The target was a bacterial DUF386 domain-containing protein, possibly one domain of a larger chain. Its binding site combined strand residues (Asp52, Tyr53, Leu54, Val76, Ser77, Pro139, Val140, Arg141) with loop residues (Ala32, Thr33, Glu136, Pro137, Ser138).

Target sequence: MLIDQIRHAGAYTGMGSGLAQAFAFLAGAPLATLAPGRHAITGDRVFALVQDYLTKLPDAGVWEAHHRYIDVQYVVSGAERLGYAPLDRLMVTQPYDEAKDVELLAGEGDHVTAAAGTFVVFFPHDAHMPGLALGEPSPVRKVVVKVAV

Starting binder: GSEEEELEEIAEELEEIADEIEDEETRQYIKAFAKYALRQLEKGKVKIENVLAFFKLIKENYEDFDEGKWFRLYFYLIANPDKGAEDLEELYRQ

Co-folded model of the target and the binder:
Amino acid sequence: MLIDQIRHAGAYTGMGSGLAQAFAFLAGAPLATLAPGRHAITGDRVFALVQDYLTKLPDAGVWEAHHRYIDVQYVVSGAERLGYAPLDRLMVTQPYDEAKDVELLAGEGDHVTAAAGTFVVFFPHDAHMPGLALGEPSPVRKVVVKVAV
Amino acid sequence: GSEEEELEEIAEELEEIADEIEDEETRQYIKAFAKYALRQLEKGKVKIENVLAFFKLIKENYEDFDEGKWFRLYFYLIANPDKGAEDLEELYRQ
Repeated sequence: MLIDQIRHAGAYTGMGSGLAQAFAFLAGAPLATLAPGRHAITGDRVFALVQDYLTKLPDAGVWEAHHRYIDVQYVVSGAERLGYAPLDRLMVTQPYDEAKDVELLAGEGDHVTAAAGTFVVFFPHDAHMPGLALGEPSPVRKVVVKVAV
Repeated sequence: GSEEEELEEIAEELEEIADEIEDEETRQYIKAFAKYALRQLEKGKVKIENVLAFFKLIKENYEDFDEGKWFRLYFYLIANPDKGAEDLEELYRQ
């Protein structure tokens, strides 16, 4: 798992062309005004999901992991708390759904705070619990760039 | 001034509307948008006329709740402090 500010994304572009494309999109696109939903960057290999939601209380949080894509999660507006755990620390509760590229898990992990301008990279070996409230539920715009492994 | 009085009146109307709504999710969203738009106004991040336009759109359209449109309007509002009521209304109709 990586967490940093978008202004430092240049330090990570050497990790692969997919991540470099993700950071270029996040730096250059008009993120505040993009329509919610899917935006292609490079076909199905690199694409963005623009998501608007209220953060949720911790008891509504769900651990998830992806097998086919790296998540580059970028907070455009607002703030949220994200759960993190190495995948092997958790127990699978819902098997991998190949169509949705997701498995669900249960257990305990660590938490990080992502405010506007913060990105978090979750690799397939990272479990994450997204969208948690810092206190009461609040509005968040988040862009998730999916980078095929 | 008169915009401040109008804002106070419509904020009270939104609270009354929210208290009458049976659907918990719709009620939660109306209260959140009103609360956080006012907070942005207090921080000087948005103009009062734009918050007024946003609240009027909620009041006029809450029965046809569409959380996607309301989030889009909210984030547009805070990202575009120089836009006016007509721009918000145009975005809503898209």

This 94-residue minibinder met the site with helices 2 and 4. All structures and binding effects below were model predictions, and experiments might show otherwise. Each trial mutated the parent sequence, meaning the best design up to that point.

## Trial 1: Y29T/F75L

Under Y29T/F75L, interaction with the target was predicted to be strongly disfavoured, and the starting sequence stayed. Binder Tyr29 had rested on target Leu54, while binder Phe75 had spanned target Asp52, Ser77, Pro139, Val140 and Arg141. The variant could not be placed reliably, perhaps because smaller side chains left these surfaces uncovered.

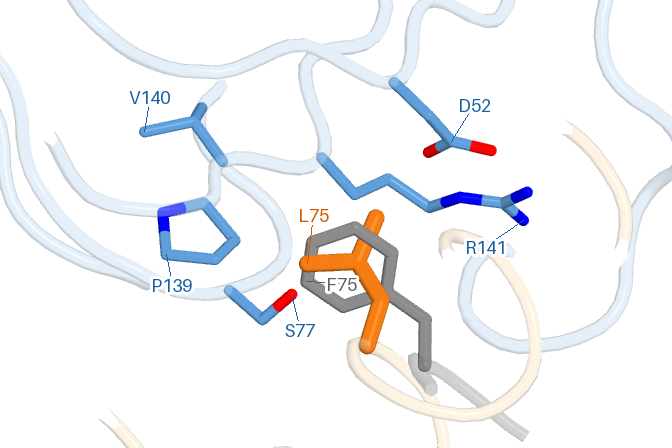
F75L beside target Asp52, Ser77, Pro139, Val140 and Arg141, with the old side chain gray, the new one orange and target residues blue. Here and below, any dashes link polar atoms that lie close in one sampled model; some don't hold up in repeat predictions, and the text doesn't count them.

## Trial 2: Y29F/K35Y

Y29F/K35Y was a predicted setback and was dropped. Binder Phe29 still lay against target Leu54, but neutral Tyr35 gave up the lysine's salt bridge to target Glu136 and found no lasting partner. The lost charge pair seemed the likelier cause.

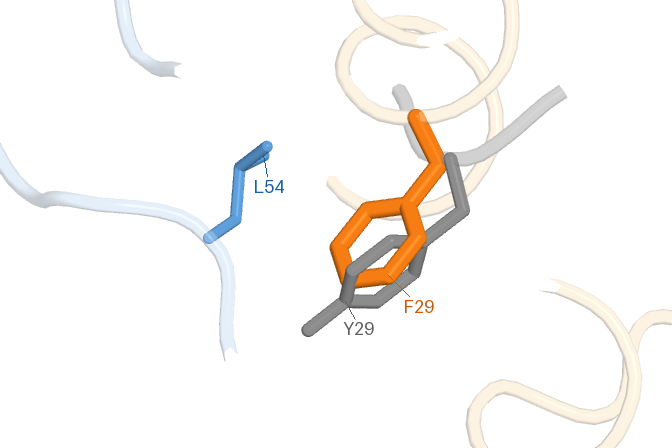
Y29F beside target Leu54.

## Trial 3: Y36W/A79L

The binder was changed by Y36W/A79L, and predicted binding improved. Binder Trp36 kept the tyrosine's contacts with target Ser138 and Pro139 and added a hydrogen bond to the backbone of Pro137, as an indole NH can. Binder Ala79 had only grazed target Ala32, whereas the longer Leu79 settled against it and Ser77. Either gain could have helped, and both mutations entered the parent sequence.

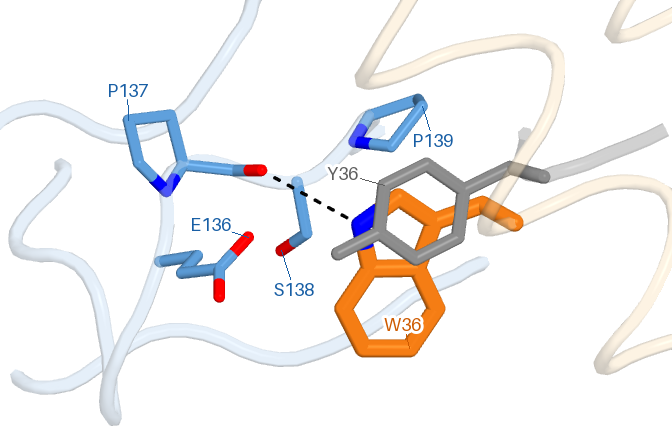
Y36W beside target Glu136, Pro137, Ser138 and Pro139.

## Trial 4: Y29A/L52I

Between the parent sequence and Y29A/L52I, the better predicted binder was the parent, by far. Binder position 52 made no stable target contact in either. Binder Ala29 lost target Leu54, as did binder Gln28 and Ala32, and binder Phe33 left its contact with target Pro139. Binder Trp36 now touched Leu54, suggesting that helix 2 had shifted without the tyrosine ring.

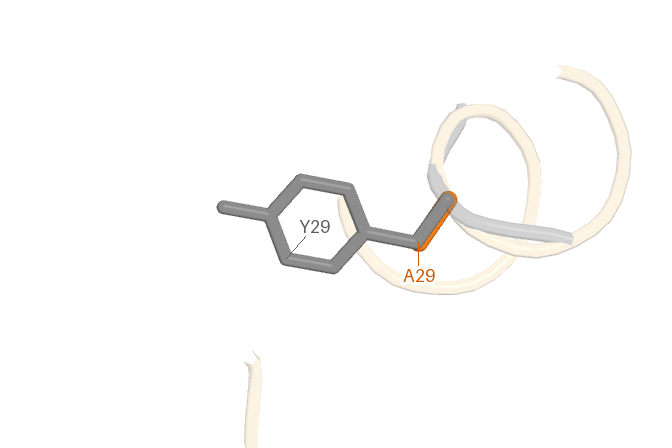
Y29A, with the old binder laid onto the new pose and no target residue close enough to draw.

## Trial 5: Q28A/F75W

With Q28A/F75W, the modelled interaction was disfavoured, and the parent sequence stood. Binder Ala28 scarcely reached target Leu54, which the glutamine had leaned on. Binder Trp75 traded packing against target Asp52 for a hydrogen bond and kept the phenylalanine's other contacts, but binder Leu79 lost target Ser77. The new bond apparently did not repay the lost packing.

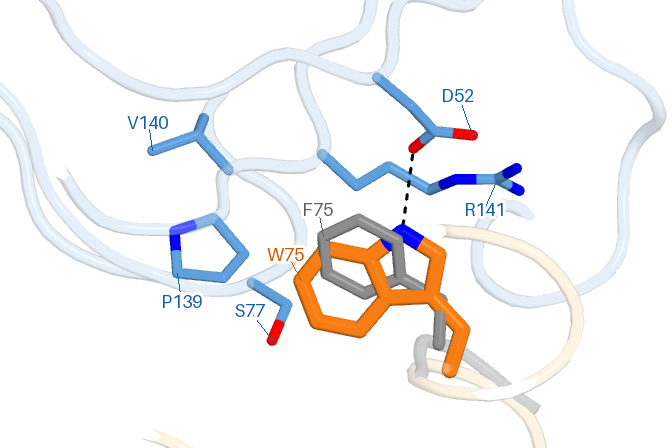
F75W beside target Asp52, Ser77, Pro139, Val140 and Arg141.

## Trial 6: Y29R/I78V

Y29R/I78V was a large predicted setback and was discarded. Binder Ile78 had only brushed target Ser77, while Arg29 replaced the ring on target Leu54 with a flexible, charged side chain. That mismatch was a plausible cause, though the variant had no dependable pose to inspect.

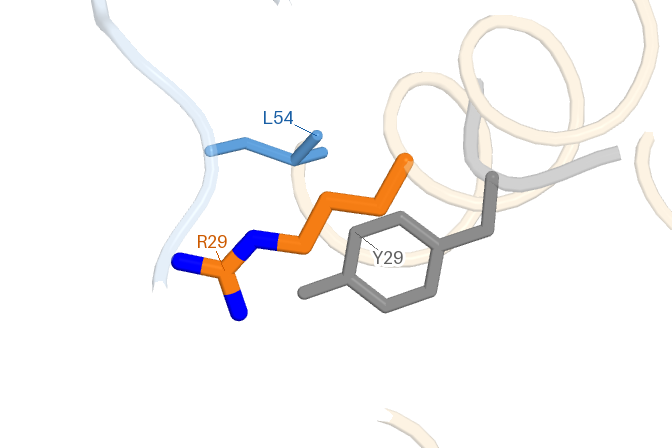
Y29R beside target Leu54.

## Trial 7: Y29W/A32T

Introducing Y29W/A32T had essentially no net effect on predicted binding, so the parent sequence remained. Binder Trp29 and Thr32 both touched target Leu54, like their predecessors. Binder Arg39 gained a salt bridge to target Glu136 while binder Gln28 lost Leu54, changes that may have cancelled out.

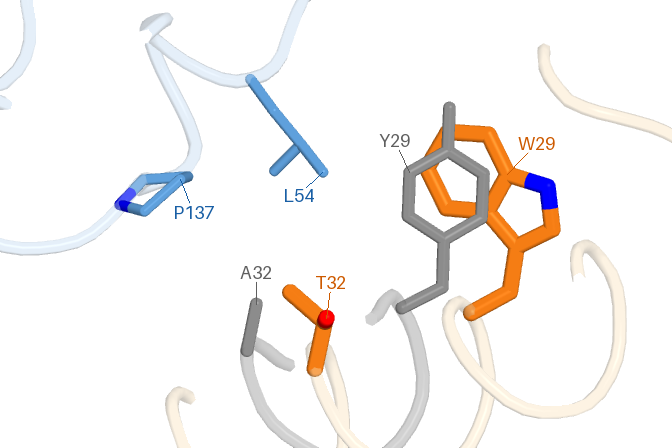
Y29W/A32T beside target Leu54 and Pro137.

## Trial 8: Y29G/W36F

Of the parent sequence and Y29G/W36F, the parent was expected to bind better and was kept. Binder Gly29, Gln28 and Ala32 all lost target Leu54, and binder Phe33 lost target Pro139, echoing trial 4. Binder Phe36 touched Leu54 and Pro139 but gave up target Ser138 and, lacking an NH in its ring, the hydrogen bond to Pro137. The contacts did not explain why the drop was smaller than in trial 4.

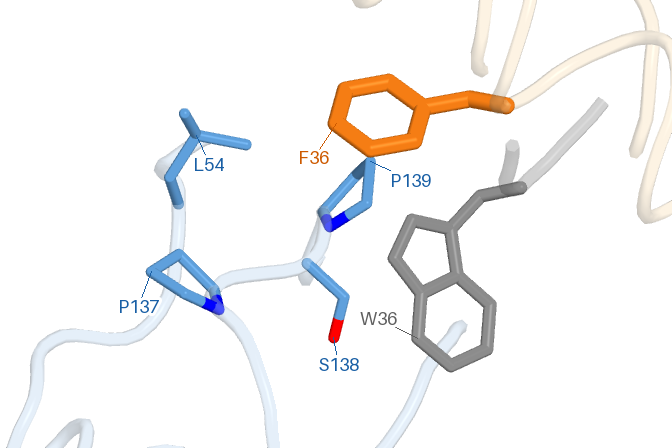
W36F beside target Leu54, Pro137, Ser138 and Pro139.

## Trial 9: F75L/L79I

Under F75L/L79I, binding was predicted to be heavily disfavoured, and neither mutation was kept. The variant removed the binder's broad Phe75 ring and altered the branching of Leu79, which had lain against target Ala32 and Ser77. As in trial 1, no trustworthy pose emerged, casting suspicion on the shared F75L.

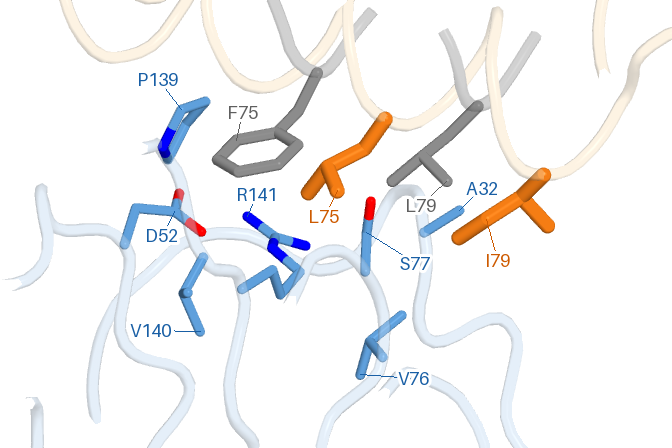
F75L/L79I beside target Ala32, Asp52, Val76, Ser77, Pro139, Val140 and Arg141.

## Trial 10: R72K/N80M

R72K/N80M was a predicted improvement, and both mutations joined the parent sequence. Neither arginine nor lysine at binder position 72 held a target contact. In the loop after helix 4, binder Asn80 had just skimmed target Thr33, whereas Met80 rested against it. A longer, nonpolar side chain may have suited the threonine's methyl group, although N80M was not tested alone.

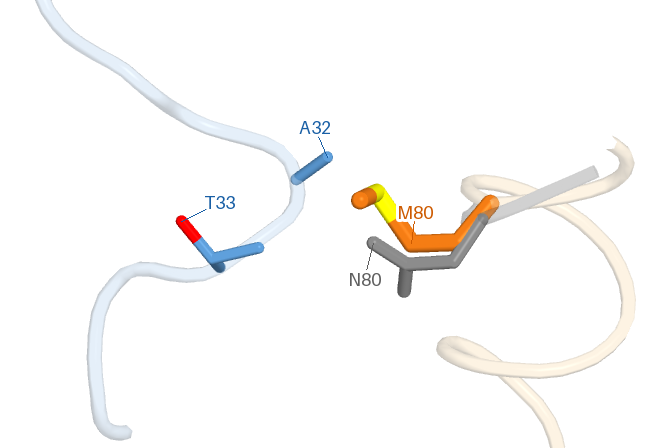
N80M beside target Ala32 and Thr33.

## Trial 11: A32V/I78V

The binder received A32V/I78V, predicted binding was enhanced, and the pair was carried forward. Binder Val32 kept the alanine's contact with target Leu54 and also reached Pro139, plausibly filling a nonpolar gap. Binder Val78 only brushed target Ser77, as isoleucine had. Elsewhere, binder Leu79 gained target Val76 and binder Phe71 lost Pro139. Seeing I78V tolerated here made Y29R the likelier problem in trial 6.

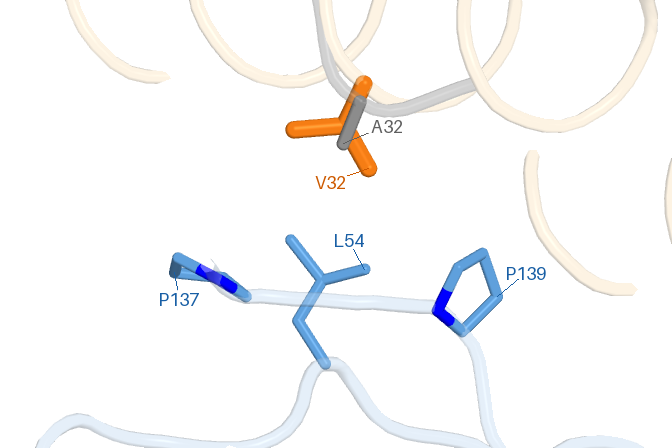
A32V beside target Leu54, Pro137 and Pro139.

## Trial 12: F33Y/F71I

Comparing F33Y/F71I with the parent sequence, predictions greatly favoured the parent, which stayed. Binder Phe71 had covered target Asp52, Tyr53 and Leu54, but Ile71 reached only Asp52. Binder Tyr33 added Leu54 to its contact with target Pro139, yet binder Tyr29 lost Leu54 and binder Lys35 no longer lay against target Glu136. Poorer coverage of the strand probably contributed.

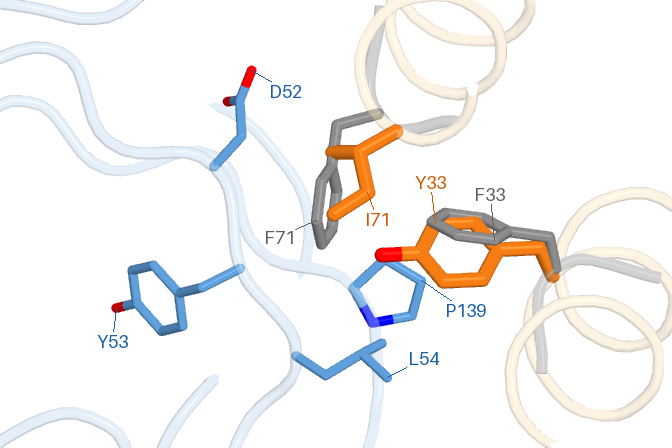
F33Y/F71I beside target Asp52, Tyr53, Leu54 and Pro139.

## Trial 13: F71Y/F75L

With F71Y/F75L, the computed interaction was sharply disfavoured, and the parent sequence was retained. Both binder rings that had met target Asp52 were altered, and the variant's placement was uncertain. Since every F75L variant behaved this way, little could be inferred about the hydroxyl added at binder position 71.

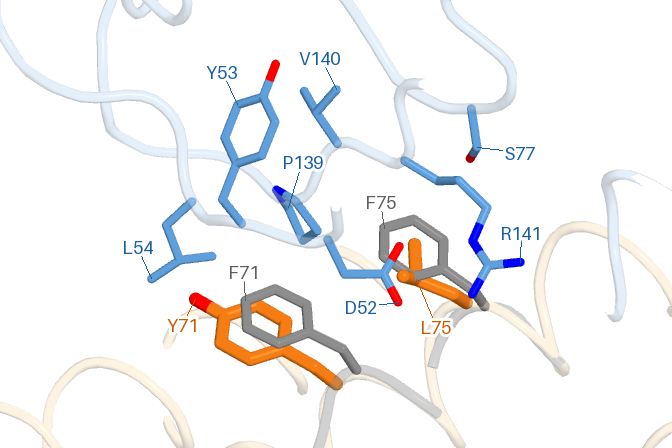
F71Y/F75L laid onto the earlier design's pose, beside target Asp52, Tyr53, Leu54, Ser77, Pro139, Val140 and Arg141.

## Trial 14: V32D/K35R

V32D/K35R was a severe predicted setback and was not adopted. Binder Arg35 kept the positive charge that had paired with target Glu136, but Asp32 put a carboxylate where valine had met target Leu54 and Pro139. Burying that charge was probably costly, though no reliable pose was available to show it.

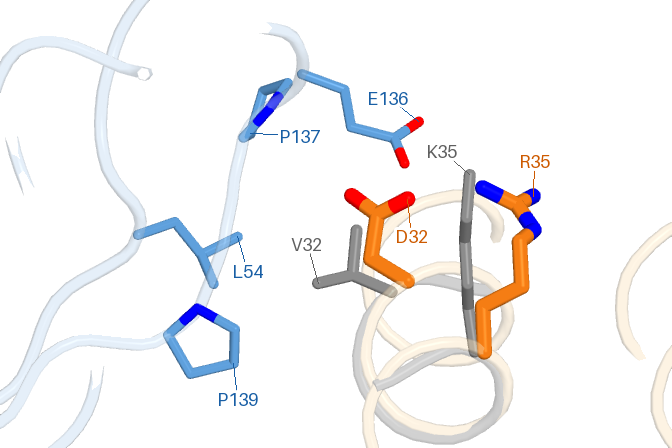
V32D/K35R laid onto the earlier design's pose, beside target Leu54, Glu136, Pro137 and Pro139.

## Trial 15: F33M/L79D

The change F33M/L79D greatly impaired predicted binding, leaving the parent sequence in place. Binder Met33 still touched target Pro139, although binder Val32 no longer did. Binder Asp79 hydrogen-bonded to target Ser77 but abandoned the leucine's packing against target Ala32, Val76 and Ser77, seemingly a poor trade on a largely nonpolar patch.

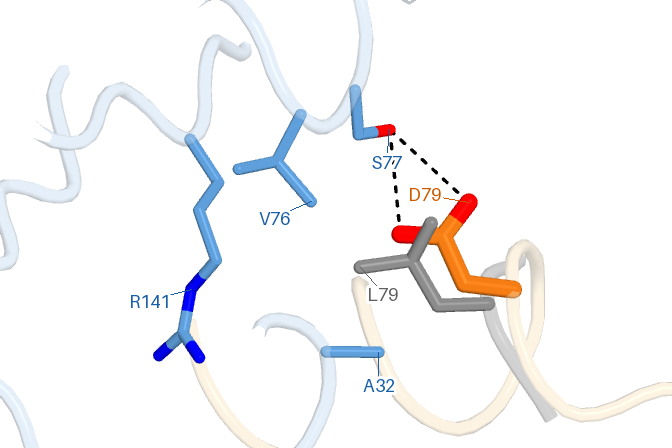
L79D beside target Ala32, Val76, Ser77 and Arg141.

## Final design

The best design came from trial 11 and carried A32V/Y36W/R72K/I78V/A79L/N80M. It had a confidently modelled interface and was predicted to bind far better than the start.

Final sequence: GSEEEELEEIAEELEEIADEIEDEETRQYIKVFAKWALRQLEKGKVKIENVLAFFKLIKENYEDFDEGKWFKLYFYLVLMPDKGAEDLEELYRQ

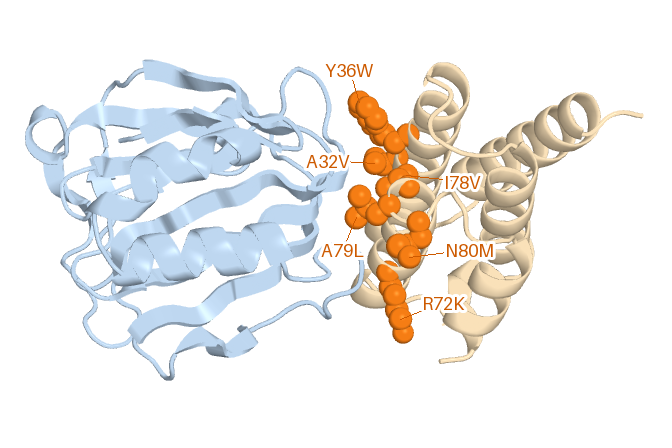
The whole final complex, with the target pale blue, the binder pale orange and side chains that differ from the start as orange spheres.

## What the predictions favoured

Mutations always came in pairs, so preferences at single positions remained inferences. On binder helix 2, the predictions favoured an aromatic ring at 29, with Gln28 beside it, against target Leu54, and a compact nonpolar Val32 between Leu54 and Pro139. Binder Phe33 and Trp36 also covered Pro139, with the tryptophan hydrogen-bonding to the target loop's backbone, while Lys35 supplied a positive partner for target Glu136.

On helix 4, they favoured Phe71 over target residues 52 to 54, Phe75 across target Asp52, Ser77 and residues 139 to 141, and Leu79 against target Ala32, Val76 and Ser77. Binder Tyr74, never varied, added cover on Pro139, and Met80 may have helped at the edge.

The changes to avoid were small or charged residues at binder position 29, aliphatic replacements at 71 or 75, aspartate at 32 or 79, and loss of the charge at 35. New hydrogen bonds accompanied better predicted binding only where the existing packing was preserved.